An arginine on one of the target's helices is the landmark of this site, its positive charge set beside a patch of methionines and aromatic rings. The target is a Planctomycete-type cytochrome c domain-containing protein from an Acidobacteriota bacterium, and the binder is a nanobody, numbered sequentially along its chain. Every structure and outcome here is a model's prediction, plausible but untested by experiment.

Target sequence: MNDIKPIMDSNCIMCHGGPSPTAGRDFSTYAGVMTVVTPGDPNSRLIQMTRTGGAMHFYLNPNPDVRAQTIYDWIVTYAAPEQ

Starting nanobody: QVQLQESGGGLVAAGGSLRLSCAASGNIDIIDIYGWYRQAPGKERELVASILSSGRTAYADSVKGRFTISRDNAKNTVYLAMASLKPEDTAVYYCAAADLFLPDYEKPSENGFDYWGQGTQVTVSS

That arginine is the target's Arg45, and the nanobody's CDR3 loop runs past it. CDR2 and the nearby framework rest on the target's Phe58 and Tyr59. All mutations are in the binder, and each design is compared with the baseline, the best design up to that point.

Q: Is Leu100His/Phe101Trp predicted to favour binding or disfavour it?

A: Disfavour it. In CDR3, Leu100 lies against the target's Met49 and Met56, and Phe101 against its Cys15, His16, Ala23, Arg25 and Phe27. The mutant cannot be placed with confidence. A polar ring among methionines or an oversized ring next door could be responsible.

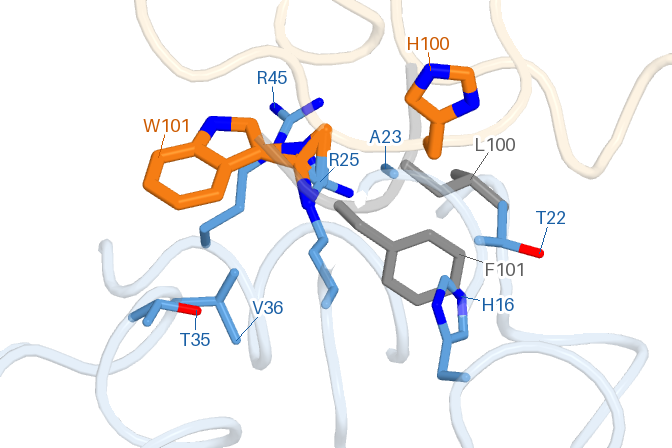
Leu100His/Phe101Trp near the target's His16, Arg25 and Arg45, with old side chains gray, new ones orange and target residues blue. Throughout, dashed lines are the polar contacts of just the one model drawn; only those that persist from model to model count as bonds in the text.

Q: Would Asp104Gln be a predicted gain or loss for binding?

A: A gain, and it becomes the baseline. This CDR3 position keeps its hydrogen bonds to the target's Thr35, Thr38 and Arg45 and its packing on Val36, and now touches Ser44 too. Elsewhere, binder Ser50 and Gly112 gain backbone hydrogen bonds with target Tyr59 and Arg45. The longer, neutral amide may simply fit this polar stretch better.

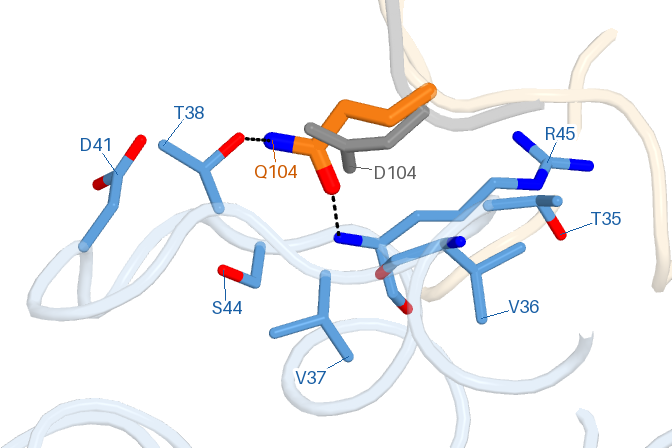
Asp104Gln beside the target's Thr35, Thr38, Ser44 and Arg45.

Q: Does Phe101His/Leu102Ile make this a better binder in the model?

A: No, a worse one. His101 gives up phenylalanine's broad packing for a contact with target Ala23 and a backbone hydrogen bond to Arg25. Position 102's backbone bond moves from target Arg45 to Arg25, and binder Ser50, Gln104 and Gly112 each lose a backbone bond. The loop appears to have slipped.

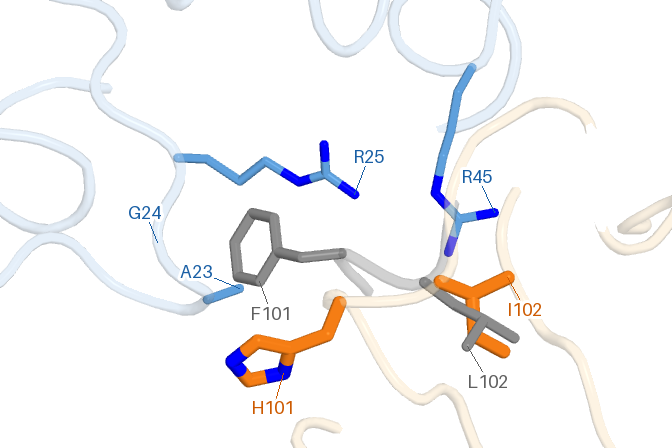
Phe101His/Leu102Ile near the target's Ala23, Arg25 and Arg45, with the old binder laid onto the new pose.

Q: Would one expect Asp32Ser/Ala98Glu to bind less well than the baseline?

A: Yes, much weaker binding is expected. Asp32 in CDR1 hydrogen-bonds to target His16, while Ala98 in CDR3 only grazes target Arg45. The mutant has no reliable pose. Glutamate near arginine sounds attractive, but it may not fit where alanine does, and the lost histidine bond could also matter.

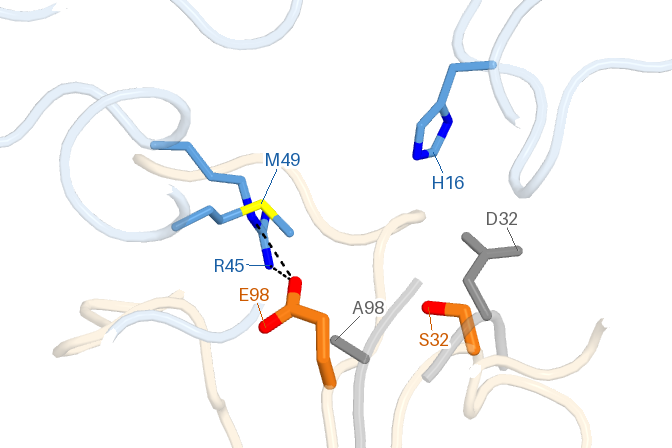
Asp32Ser/Ala98Glu with the target's His16, Arg45 and Met49.

Q: Does the model have Leu100Val/Leu102Arg favouring binding or disfavouring it?

A: Favouring it, so both mutations carry forward. Val100 keeps target Met56 and trades Met49 for Phe27. Arg102 keeps the backbone bond to target Arg45 and adds packing against it, despite their like charges. Arginines can stack their flat ends, which may offset the repulsion. Binder Leu52 also picks up target Ile13, and Phe101 picks up Asp26. Neither mutation can take sole credit.

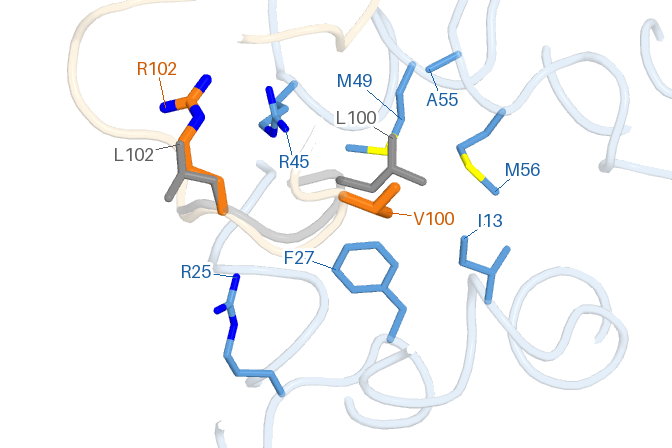
Leu100Val/Leu102Arg among the target's Phe27, Arg45, Met49 and Met56.

Q: Is Leu52Asn modelled as a gain or a loss for binding?

A: A large loss. Leu52 in CDR2 sits against the target's Ile13 and Tyr59, and with asparagine the model finds no convincing arrangement. The two side chains are similar in size, so the likely problem is a polar amide on a greasy surface.

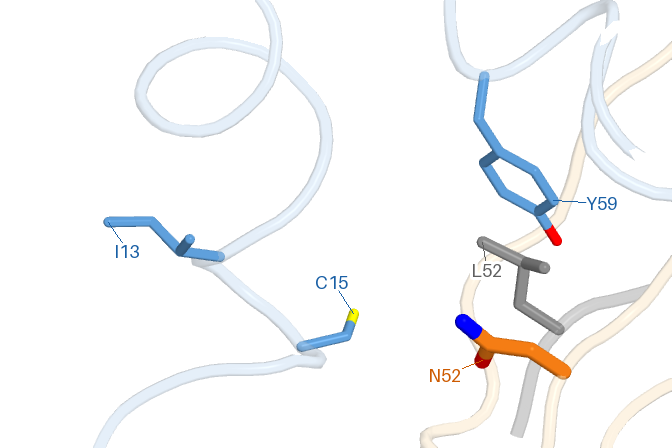
Leu52Asn near the target's Ile13, Cys15 and Tyr59.

Q: Does Ala58Glu improve the predicted binding?

A: No, it worsens it. Like alanine, glutamate at this CDR2 position packs against the target's Phe58 and Tyr59, though binder Phe101 loses touch with target Asp26. The contacts explain little, but pressing a charge against aromatic rings is plausibly costly.

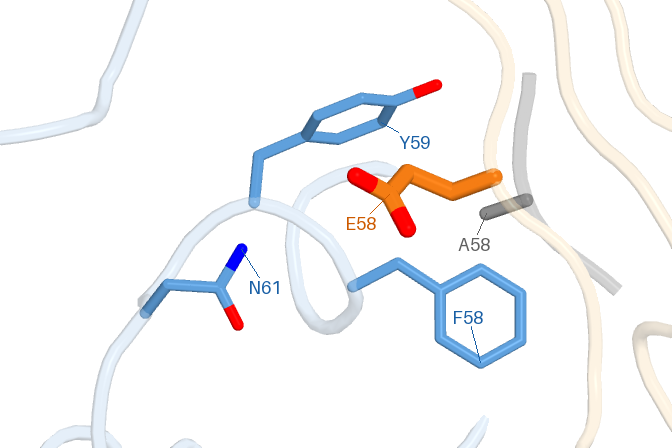
Ala58Glu beside the target's Phe58, Tyr59 and Asn61.

Q: Should we anticipate weaker binding from Val100Tyr/Arg102Tyr than from the baseline?

A: Yes, far weaker binding is anticipated. Tyr100 leaves target Phe27 and Met56 for Met49 and a backbone bond to Arg25. Tyr102 loses the bond to target Arg45 and merely brushes it. Binder Asp99's salt bridge to target Arg25 also breaks. Two bulky rings may be more than this part of CDR3 can seat.

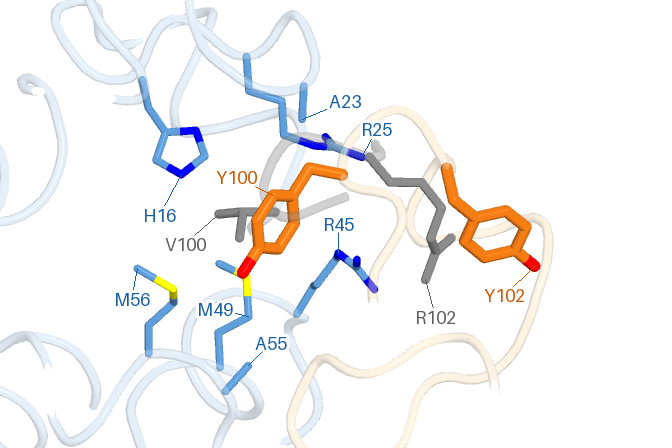
Val100Tyr/Arg102Tyr near the target's Arg25, Arg45, Met49 and Met56.

Q: Is Arg102Trp/Gln104Tyr expected to favour binding or disfavour it?

A: Disfavour it strongly. Both original residues hydrogen-bond to target Arg45, and Gln104 also holds target Thr35 and Thr38. No trustworthy pose emerges with the aromatics, which probably suit this closely bonded polar stretch poorly.

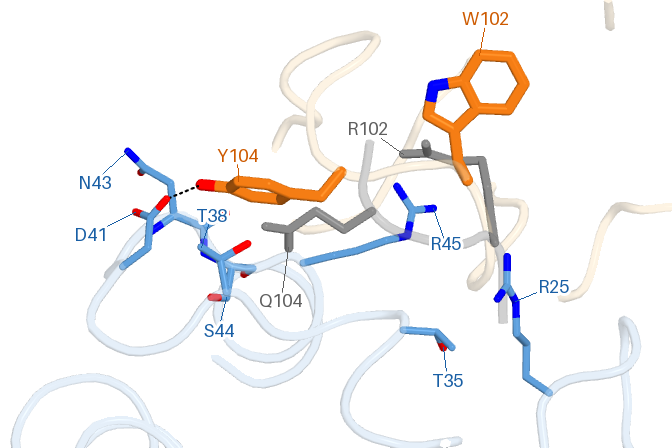
Arg102Trp/Gln104Tyr near the target's Thr35, Thr38, Ser44 and Arg45.

Q: Would Asp29Arg be a gain or a loss for computed binding?

A: A large loss. Asp29 in CDR1 only skims target Pro19, and arginine finds no lasting partner. Yet binder Leu52, Asp99 and Val100 lose their contacts with target Ile13, Arg25 and Met56, respectively. Local contacts don't explain this, though the charge reversal may act indirectly.

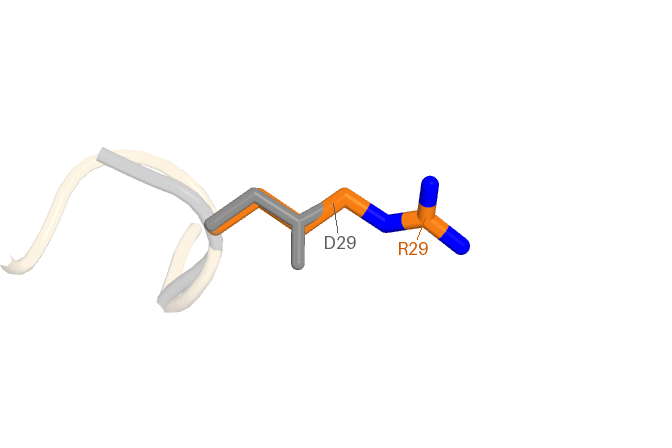
Asp29Arg, with the old binder laid onto the new pose and no target residue close enough to draw.

Q: Does Asp32Thr/Pro108Glu make for a better predicted binder?

A: Yes, it does, and the pair joins the baseline. In CDR1, position 32 goes from resting on target Pro19 to grazing Arg25. In CDR3, Pro108 has no steady contact, whereas Glu108 packs on target Arg45 and forms a salt bridge with it. Binder Glu110 gains another with target Arg51, while Ser109 loses its bond to Arg45 and Phe101 its contact with Asp26. The new charge pairs are a plausible explanation, though neither mutation is tested alone.

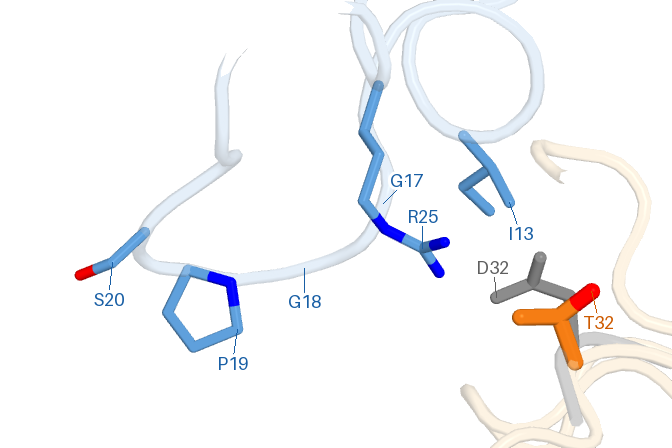
Asp32Thr near the target's Pro19 and Arg25.

Q: Would one anticipate Ser50Thr/Leu52Ile binding less well than the baseline?

A: No, comparable binding is anticipated, and the baseline stays. In CDR2, Thr50 keeps serine's packing and one hydrogen bond with target Tyr59 but loses the backbone bond. Ile52 keeps Tyr59 and adds target Met14, which binder Ile33 and Val100 now touch too. Binder Glu110's bridge to target Arg51 disappears, so gains and losses may cancel.

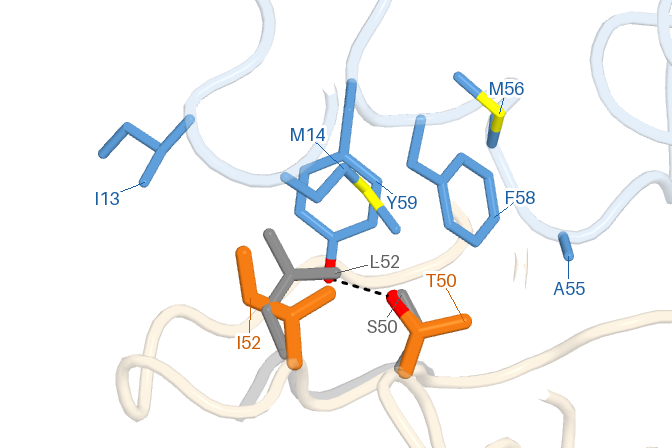
Ser50Thr/Leu52Ile beside the target's Met14, Phe58 and Tyr59.

Q: In the model, does Ala98Gly/Arg102Gly favour binding or disfavour it?

A: It disfavours it heavily. Ala98 scarcely meets target Arg45, but Arg102 packs against it and bonds to it through the backbone. The mutant's placement is uncertain. Two glycines remove side-chain surface and probably loosen CDR3.

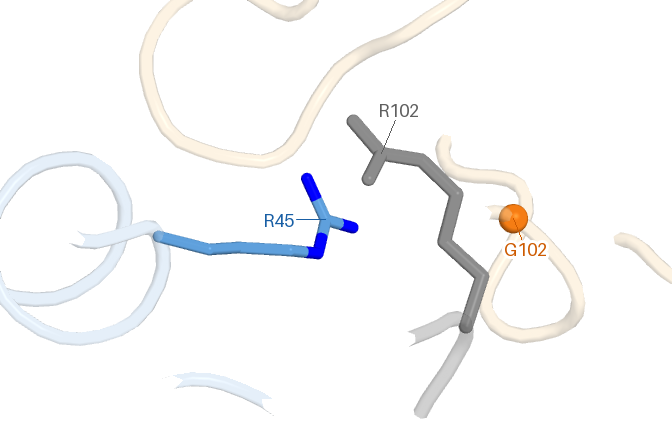
Arg102Gly beside the target's Arg45, with the variant laid onto the earlier design's pose.

Q: Is Ile33Tyr/Glu110Lys a predicted gain or loss?

A: A large loss. Ile33 in CDR1 rests on target Ala55, and Glu110 in CDR3 pairs with target Arg51. No dependable complex is modelled for the mutant. Lysine would turn that attraction into repulsion, and tyrosine may crowd the alanine.

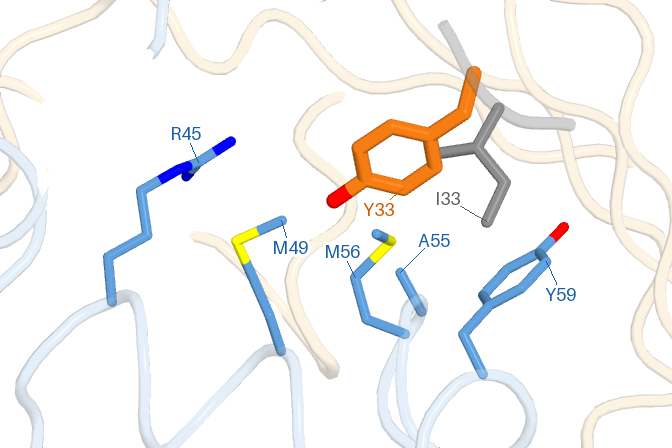
Ile33Tyr near the target's Met49, Ala55, Met56 and Tyr59.

Q: Is the binder expected to be better with Glu110Asp/Phe113Tyr?

A: No, worse. Asp110 loses the salt bridge to target Arg51 and only brushes Gln48, while Tyr113, also in CDR3, packs on target Ala55 as phenylalanine does. The shorter acid seems unable to reach, although the added hydroxyl may contribute.

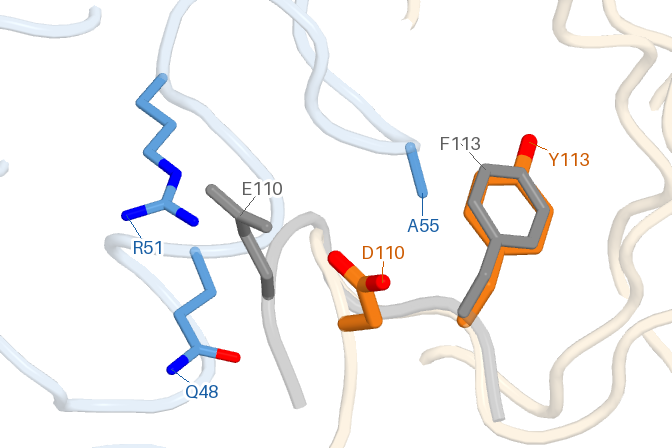
Glu110Asp/Phe113Tyr with the target's Gln48, Arg51 and Ala55.

Q: Would one expect Phe101Ser/Asn111Leu to bind less well than the baseline?

A: Yes, much weaker binding is expected. Phe101 covers the target's Met14, Cys15, His16, Arg25 and Phe27. Asn111, further along CDR3, hydrogen-bonds to target Arg51 and the Ala55 backbone while lying on Gly53 and Gly54. The model cannot settle on a pose, perhaps because serine leaves a hollow and leucine's side chain cannot hydrogen-bond.

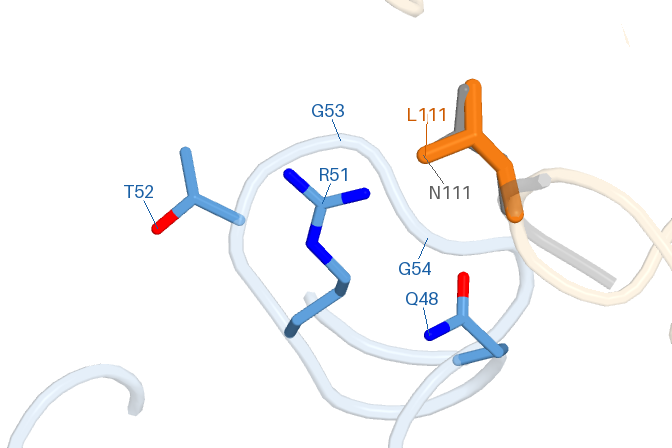
Asn111Leu beside the target's Arg51, Gly53 and Gly54.

Q: Is Phe101Trp/Gln104Met computed to favour binding or disfavour it?

A: Disfavour it, by a wide margin. Trp101 keeps most of phenylalanine's packing, dropping target Met14 and adding a hydrogen bond to His16. Met104 keeps the backbone bond to target Thr35 but loses glutamine's bonds to Val37, Thr38 and Arg45. Binder Arg102's bond to Arg45 and Glu110's bridge to Arg51 go too. The missing amide is a natural suspect, but tryptophan also appears in an earlier weaker design.

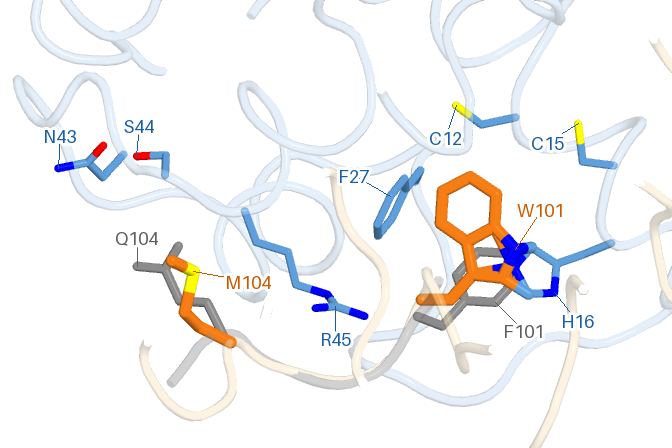
Phe101Trp/Gln104Met among the target's His16, Phe27, Ser44 and Arg45.

Q: Would Asp99Glu be a gain or a loss for predicted binding?

A: A large loss. This CDR3 position keeps its backbone bond to target Arg45 but loses its salt bridge to Arg25. Binder Glu110's bridge to target Arg51 also goes, while Ser109 regains a bond to Arg45. With the charge unchanged, one extra methylene apparently spoils the geometry.

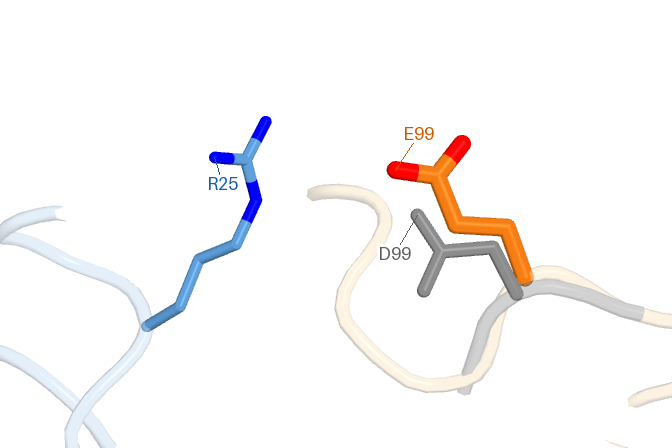
Asp99Glu beside the target's Arg25.

The best design overall carries Asp32Thr/Leu100Val/Leu102Arg/Asp104Gln/Pro108Glu. It is predicted to bind far better than the starting nanobody, with moderate confidence in the modelled interface.

Final nanobody: QVQLQESGGGLVAAGGSLRLSCAASGNIDIITIYGWYRQAPGKERELVASILSSGRTAYADSVKGRFTISRDNAKNTVYLAMASLKPEDTAVYYCAAADVFRPQYEKESENGFDYWGQGTQVTVSS

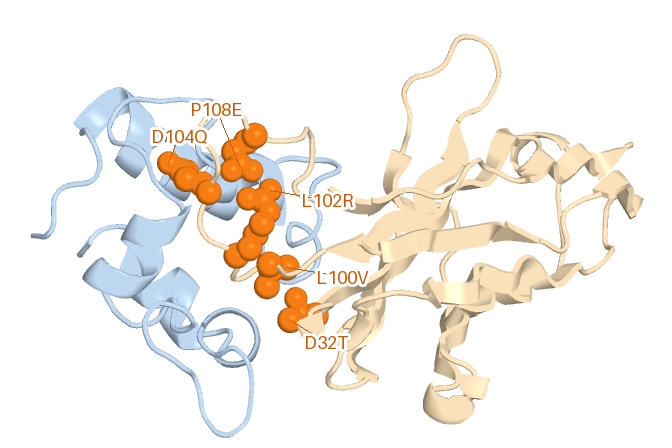
The whole final complex, with the target pale blue, the binder pale orange and side chains that differ from the start as orange spheres.

The predictions favour a CDR3 that meets the target's arginines with acids of the right length: Asp99 for Arg25, Glu108 for Arg45 and Glu110 for Arg51. Hydrogen bonds fill out that network, with binder Gln104 holding the target's Thr35 to Thr38 stretch and Asn111 its Arg51 to Ala55 loop. Binder Arg102 is accommodated against target Arg45 despite its charge.

For the hydrophobic surfaces, the predictions favour a compact aliphatic residue at binder position 100 against the target's methionines, and phenylalanine at 101 against its His16 and Phe27. Around target Phe58 and Tyr59, they favour a small hydroxyl at binder position 50, leucine or isoleucine at 52, and alanine at 58.

The clearest things to avoid, each tested alone, are Leu52Asn, Ala58Glu, Asp29Arg and Asp99Glu. Designs with aromatics at 100, 102 or 104, glycines at 98 and 102, or replacements for Phe101 or Glu110 also fare worse in the model, but those mutations come in pairs, so their individual costs remain uncertain.